Mutating an antibody Fv against an Imm59 family immunity protein

Target, an Imm59 family immunity protein from Lactobacillaceae: MDEKSAKKIITNENLDVNWFNAHELRPYEMVISKVDGRYAVFGTDERAGVWGLITKFDDEEKALDDLIKKARIKI

Starting Fv, numbered sequentially along each chain: VH: EVQLQQSGAELVKAGASVKLSCPASGLDFTESIMHWVKQRPEQGLEWIGRIIVIKRSAKFDPKFQGKATITADTSSNTAYLQLSSLTSEDTAVYYCARQESFALLYWGQGTTLTVSS VL: DIQMTQSSSSFSVSLGDRVTITCKATEDINKLLAWYQQKPGSAPRLLISGASTLQTGVPSRFSGSGSGKDYTLSITSLQTEDVATYYCQQTLLIPLTFGGGTKLEIK

Folding the sequences together gives this model.
Amino acid sequence: MDEKSAKKIITNENLDVNWFNAHELRPYEMVISKVDGRYAVFGTDERAGVWGLITKFDDEEKALDDLIKKARIKI
Amino acid sequence: EVQLQQSGAELVKAGASVKLSCPASGLDFTESIMHWVKQRPEQGLEWIGRIIVIKRSAKFDPKFQGKATITADTSSNTAYLQLSSLTSEDTAVYYCARQESFALLYWGQGTTLTVSS
Amino acid sequence: DIQMTQSSSSFSVSLGDRVTITCKATEDINKLLAWYQQKPGSAPRLLISGASTLQTGVPSRFSGSGSGKDYTLSITSLQTEDVATYYCQQTLLIPLTFGGGTKLEIK
């Protein structure tokens, strides 16, 4: 999905997403950021630390698909 | 192997309530997003709503607000659809389905609900 | 709410035909569209997700295409087992609405 569609879903479903470093890391959210020309997707724990694996993508649309899938089930 | 084994056919009087069950196996139920879909006789598919199991968060089509309740029980790996104040318009087959990515990949066999006067 | 329209409710078809089923959304759904096949007495079966991604185990004679509001499902060589009703569904915004369905019937 493109950025416009991802933002629509985030708003429509009230998903907890930190959108391209819009703010510092918060507990229990999904994060998407751009690092060295690649897109990183990861969740945060109760201490706002990285929870689990950081998944990296060259394609933004694949990164946004992954972000939305994970943000739906993230506590 | 993922299976959604829906409860058997129901015959219920108008004005009553019914609770349809969708036991799931072969999957991580806690990470599931479970949907319910209505199909009236000789009619198309109608999306009722979905529940994000781990969040216990249900969302519905506005047409089903107040008619339908979707719940889940992680101890039995079962999703439920409750329908209240039954009318003849509620006579249909009800499917449960599990979302995979952005579509409904796994479907139950359907439960036929008949509402009698 | 996003409404989904399938312009034809039924087609009369012959074995080996190329069949094209259309689906139109009231808003741009950015390829967040699924296609399902349903045979009488059975649950729907997912054929295609993301407008064009063929589900594992679905024959390669099925394909999906489209963008924006306009989407198509194609069958390049119709088989007897393809006689069914086909539904599109937009998967962008709740409520996740279905099209009205298109039934294939043998001539």

All structures and outcomes here are computed predictions, not experimental measurements.

1. Is a mutant with heavy Glu31 to Leu, heavy Phe102 to Leu and light Leu32 to Arg going to bind the target worse than the starting design? Prediction: yes, far worse. In the starting design, heavy Phe102 lies against target Met1, Asp65, Ile68 and Lys69, light Leu32 also meets Met1, and heavy Glu31 grazes target Ile73. The mutant cannot be placed reliably, so its contacts offer no explanation. The starting design remains the reference, the best so far, on which the next mutant is built.

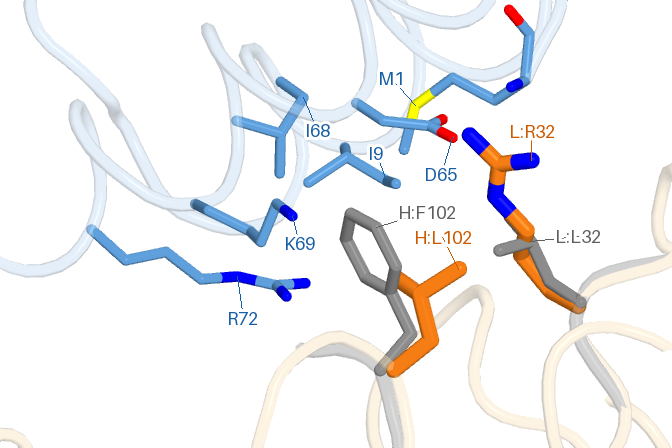
Heavy Phe102 to Leu and light Leu32 to Arg are overlaid on the earlier pose near target Met1, Asp65, Ile68 and Lys69, with old side chains gray, new ones orange and target residues blue. The close-ups each come from a single predicted structure, whose polar contacts are dashed; the text counts only contacts that most of the models share.

2. Gain, loss or no change from heavy Gln99 to Glu? Prediction: gain. The glutamine only brushes target Arg72, whereas glutamate, similar in shape but negatively charged, forms a salt bridge with it. Heavy Phe102 now rests against that arginine too. The charge pairing probably accounts for the gain, and this mutant becomes the reference.

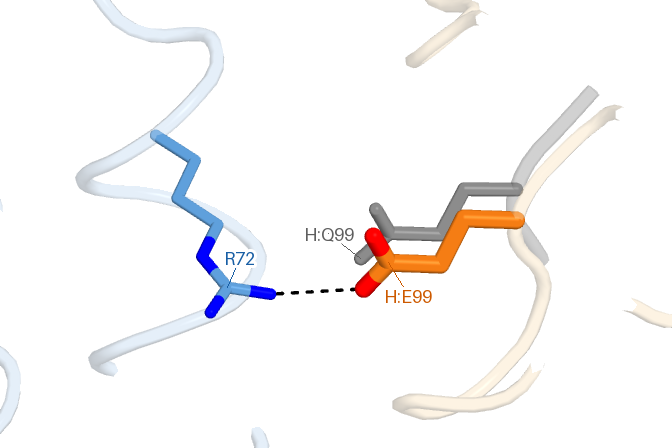
Heavy Gln99 to Glu is shown beside target Arg72.

3. Following heavy Asp28 to Asn, heavy Glu100 to Asp and light Asn30 to Asp, how does the binder compare with the reference? Prediction: it binds better. Neither heavy position holds a steady target contact before or after. Light Asp30 keeps the hydrogen bond to target Ser5, adds one to the target Asp2 backbone, and nestles against both residues and Met1, despite the nearby negative charges of target Asp2 and Glu61. Light Glu27 gains a salt bridge with target Lys8, and light Leu32 and Leu93 pick up target Met1 and Ile9 respectively, though heavy Lys55 loses its bond to the target Lys74 backbone. A closer light-chain fit may be responsible, but no mutation is tested alone. All three carry forward.

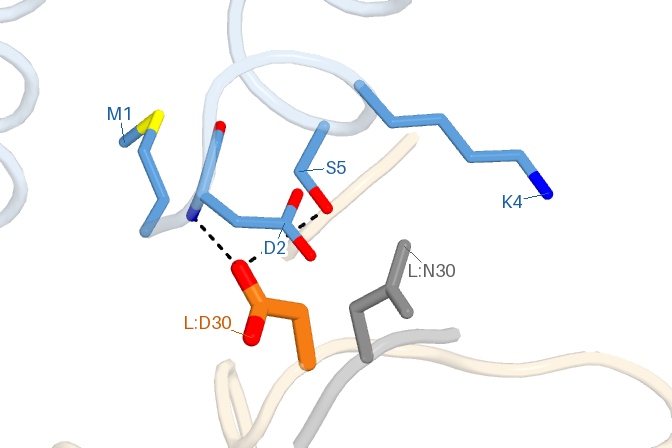
Light Asn30 to Asp is shown with target Met1, Asp2, Lys4 and Ser5.

4. Does combining light Leu32 to Phe, Leu93 to Ile and Ile94 to Phe help, hurt or make no difference? Prediction: it hurts. Light Phe32 reaches beyond target Met1 to Ser5 and Ile9. However, light Ile93 gives up target Lys8 and Ile9 and only skims Asn12, while light Phe94 lacks the backbone hydrogen bond to Asn12. Heavy Ile33 and Ile52 also come away from target Arg72. These losses seem to outweigh the new contacts, and the reference stands.

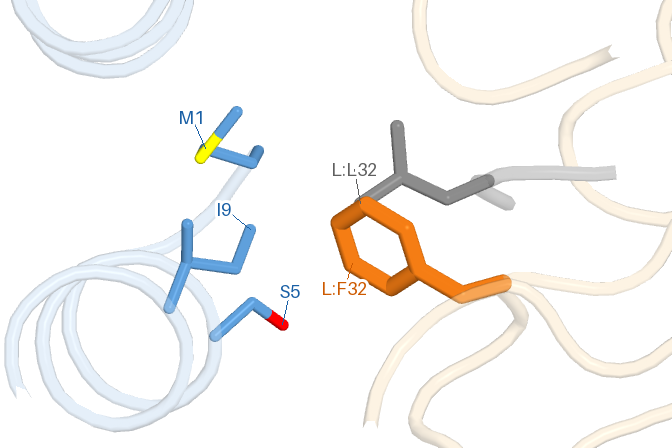
Light Leu32 to Phe is shown with target Met1, Ser5 and Ile9.

5. Will heavy Ile52 to Arg, heavy Ile54 to Thr and light Leu93 to Ile together weaken binding? Prediction: yes, the mutant binds worse. The heavy isoleucines in CDR-H2 cover target Arg72, Ile73 and Ile75. Their polar replacements keep some packing and hydrogen-bond to the target backbone, but heavy Lys55 loses its own bonds to the backbone of target Ala71 and Arg72. Light Ile93 no longer reaches target Ile9. Trading nonpolar contact for hydrogen bonds may pay poorly here, though the effects cannot be separated. None of the mutations is kept.

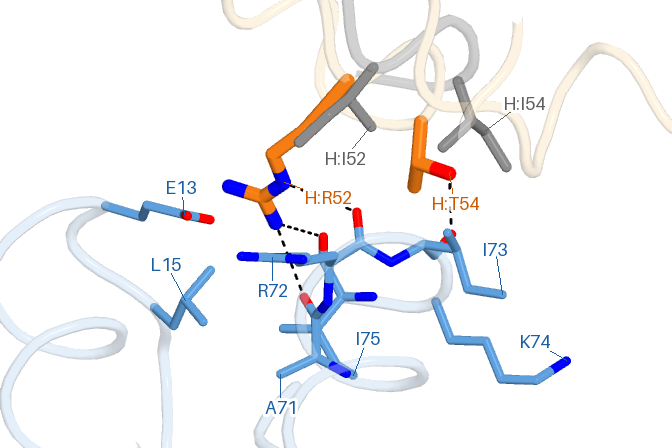
Heavy Ile52 to Arg and Ile54 to Thr are shown along target Ala71 through Ile75.

6. Gain, loss or no change from heavy Lys59 to Asn? Prediction: essentially no change. The lysine makes only glancing contact with target Asn12 and Glu13, and the shorter asparagine makes none that lasts. There is apparently little to lose here, and the reference keeps lysine.

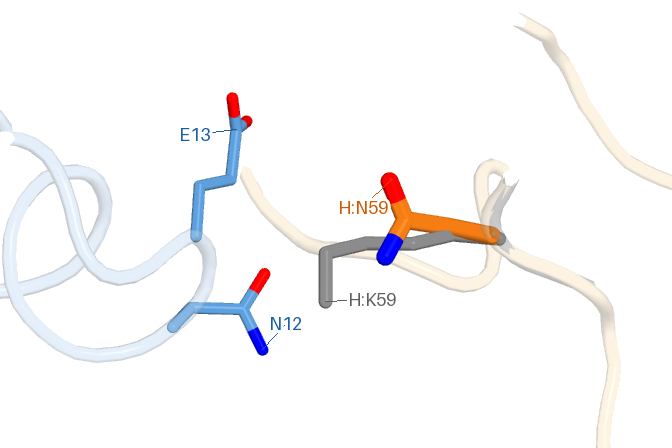
Heavy Lys59 to Asn is shown near target Asn12 and Glu13.

7. With light Ile94 to Phe alone, how does the binder compare with the reference? Prediction: it binds worse. Either side chain lies against target Glu13, but the mutant loses the backbone hydrogen bond to target Asn12, as in mutant 4, and light Leu93 loses target Ile9. The bulky ring probably displaces CDR-L3, which would let a side-chain change break a backbone bond. Isoleucine stays.

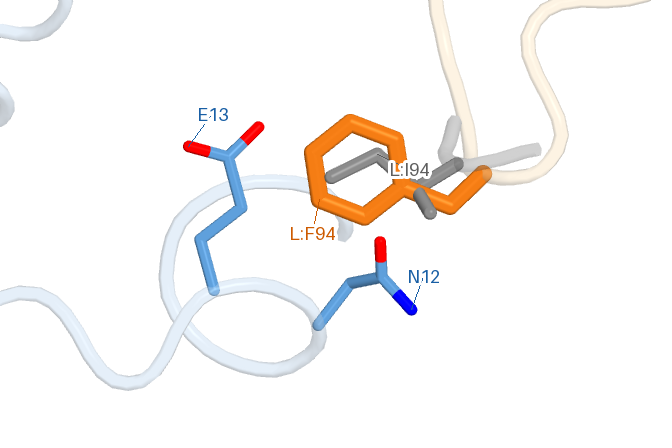
Light Ile94 to Phe is shown with target Asn12 and Glu13.

8. How does the combination of heavy Ile52 to Ala, heavy Glu99 to Asp and light Leu32 to Tyr rate: helpful, harmful or neutral? Prediction: very harmful. Heavy Ala52 loses target Ile73 and scarcely reaches Arg72. Heavy Asp99 keeps its charge but loses the Arg72 salt bridge, presumably because it is a carbon shorter. Light Tyr32 stays against target Met1 and adds hydrogen bonds to its backbone and to target Asp65, yet the mutant as a whole suffers and is dropped.

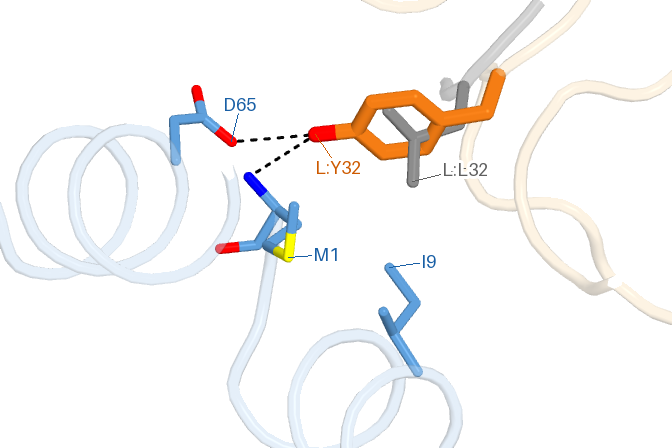
Light Leu32 to Tyr is shown with target Met1, Ile9 and Asp65.

9. Is a mutant with light Glu27 to Trp, Leu92 to His and Leu93 to His going to bind worse? Prediction: yes, far worse. In the reference, light Glu27 pairs with target Lys8, and the leucines cover Ser5, Lys8, Ile9 and Asn12 on the target's first helix. No trustworthy pose emerges for the mutant, so blaming the lost charge and nonpolar surface is only an inference. The reference is unchanged.

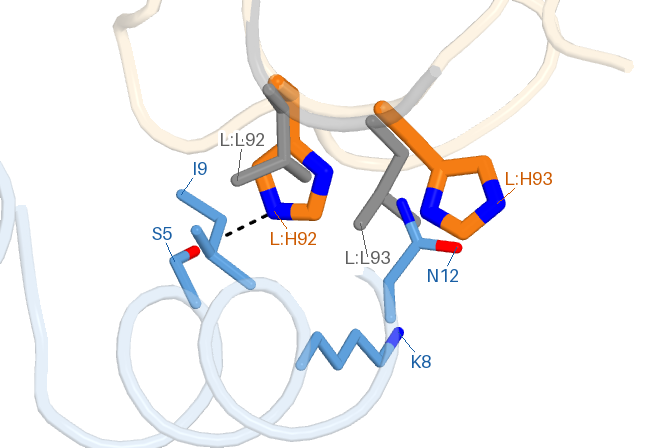
Light Leu92 to His and Leu93 to His are shown with target Ser5, Lys8, Ile9 and Asn12.

10. Gain, loss or no change from light Leu32 to Trp? Prediction: a large loss. Tryptophan meets target Met1 just as leucine does, but light Asp30 parts from Met1, light Glu27 loses its salt bridge to target Lys8, and heavy Ser101 loses its hydrogen bond to target Lys69. Accommodating the large ring may shift the surrounding interface. Leucine stays.

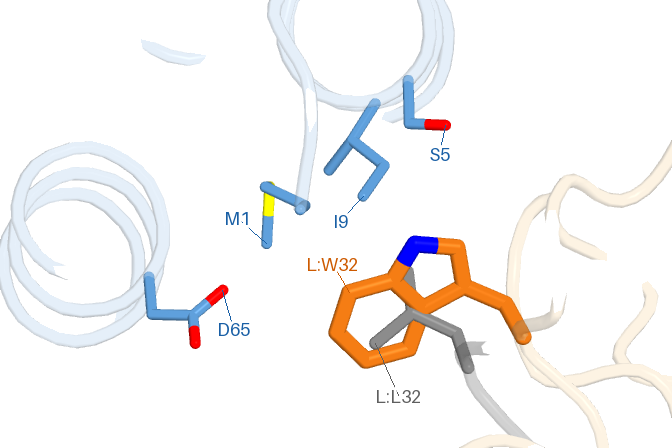
Light Leu32 to Trp is shown with target Met1, Ser5, Ile9 and Asp65.

11. After light Leu92 to Val, how does the binder compare with the reference? Prediction: it binds far worse. Valine still touches target Ser5 and Ile9, though neighboring light Leu93 loses Ile9. The shorter, beta-branched side chain may fit the helix less well, but the contacts do not explain so large a drop. Leucine is retained.

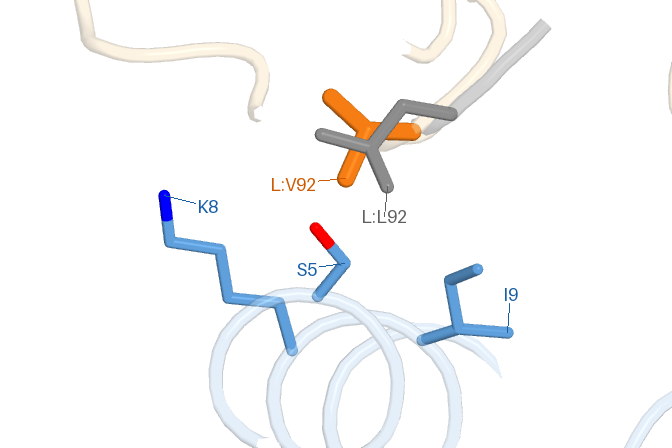
Light Leu92 to Val is shown with target Ser5, Lys8 and Ile9.

12. Do heavy Ile33 to Met, heavy Glu99 to Leu and light Leu92 to Arg together help, hurt or change nothing? Prediction: they hurt badly. Both original heavy residues engage target Arg72, and light Leu92 sits against target Ser5 and Ile9. Leucine cannot supply the salt bridge, and arginine may suit the Ile9 surface poorly, but the mutant's placement is too uncertain to confirm either cause. The reference stands.

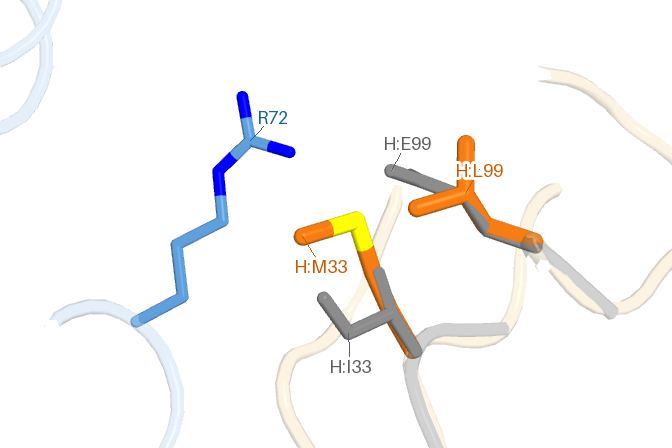
Heavy Glu99 to Leu and Ile33 to Met are overlaid on the earlier pose beside target Arg72.

13. Will a mutant with heavy Ile52 to Val, heavy Ala58 to Thr and light Leu96 to Trp bind worse? Prediction: no, better. Heavy Val52 keeps target Ile73 but releases Arg72, which light Trp96 now lightly touches. Heavy position 58 has no steady contact either way. Heavy Lys55 gains contact with target Lys74, and heavy Arg50 is no longer close to the like charge of target Arg72. Reduced repulsion may contribute, although mutants 5 and 11 share that relief and fare worse. No single mutation can be credited, and all three enter the reference.

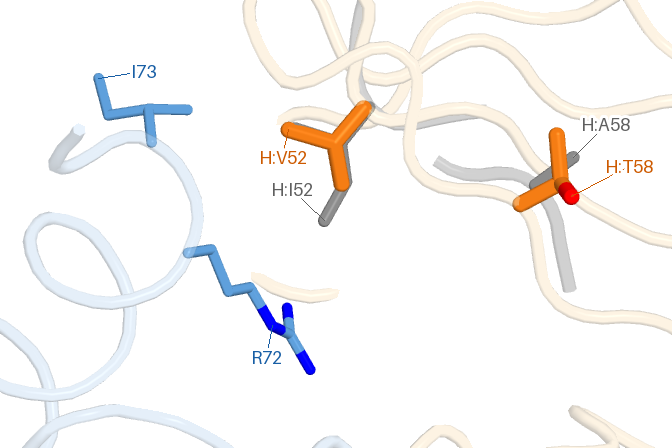
Heavy Ile52 to Val and Ala58 to Thr are shown with target Arg72 and Ile73.

14. Gain, loss or no change from heavy Ile54 to Glu, heavy Lys55 to Arg and light Leu93 to Met? Prediction: loss. Both heavy positions let go of target Ile73, and heavy Arg55 bonds to the backbone of target Ala71 and Lys74 instead of Ala71 and Arg72. Light Met93 keeps target Lys8 and Asn12 but misses Ile9. Reduced contact with these target isoleucines is a plausible cause, and the mutations are dropped.

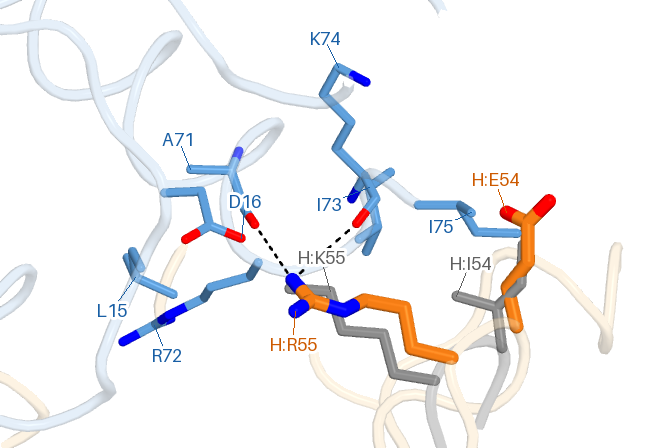
Heavy Ile54 to Glu and Lys55 to Arg are shown along target Ala71 through Ile75.

15. Following heavy Ser101 to Ala, how does the binder compare with the reference? Prediction: it binds comparably. Removing the hydroxyl reduces a hydrogen bond with target Lys69 to a faint touch, suggesting that this bond adds little. The reference keeps serine.

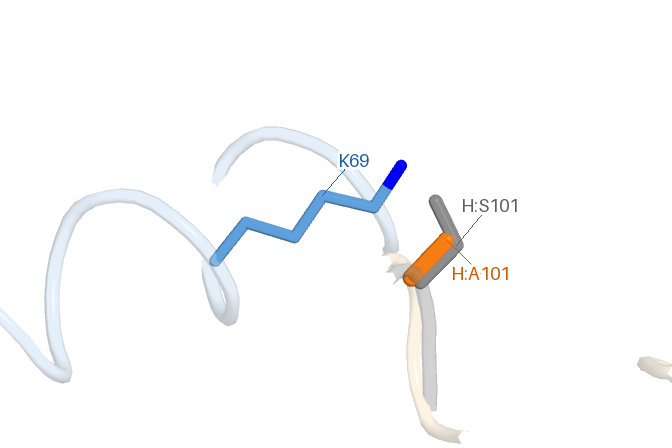
Heavy Ser101 to Ala is shown beside target Lys69.

The best design overall is mutant 13, which has a confidently modelled interface and is predicted to bind far better than the start. It carries heavy Asp28 to Asn, Ile52 to Val, Ala58 to Thr, Gln99 to Glu and Glu100 to Asp, plus light Asn30 to Asp and Leu96 to Trp.

Final Fv: VH: EVQLQQSGAELVKAGASVKLSCPASGLNFTESIMHWVKQRPEQGLEWIGRIVVIKRSTKFDPKFQGKATITADTSSNTAYLQLSSLTSEDTAVYYCAREDSFALLYWGQGTTLTVSS VL: DIQMTQSSSSFSVSLGDRVTITCKATEDIDKLLAWYQQKPGSAPRLLISGASTLQTGVPSRFSGSGSGKDYTLSITSLQTEDVATYYCQQTLLIPWTFGGGTKLEIK

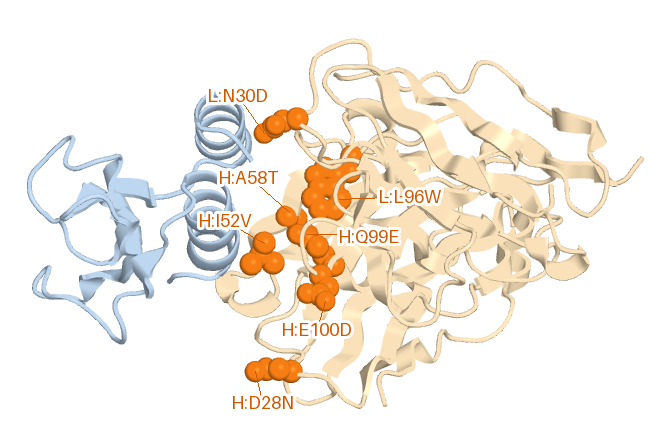
The final complex has the target in pale blue and the binder in pale orange, with side chains that differ from the start as orange spheres.

On the heavy chain, the predictions favor glutamate at 99, with the charge and reach to pair with target Arg72, alongside heavy Ile33 and the broad aromatic contact of heavy Phe102. They also favor aliphatic side chains at heavy 52 and 54 against target Ile73 and Ile75. The best design retains heavy Lys55 bonded to the nearby target backbone and heavy Arg50 paired with target Glu13, while heavy 59 and 101 appear less important.

On the light chain, the predictions favor Leu32 against target Met1, and Leu92, Leu93 and Ile94 along the target's first helix, preserving contact with Ile9 and the hydrogen bond to Asn12. Acidic light Glu27 and Asp30 engage target Lys8 and Ser5 respectively. Single mutations argue against tryptophan at light 32, valine at light 92 and phenylalanine at light 94. Combined mutations caution, less firmly, against replacing light Leu93, shortening heavy Glu99 or making heavy 52 and 54 polar.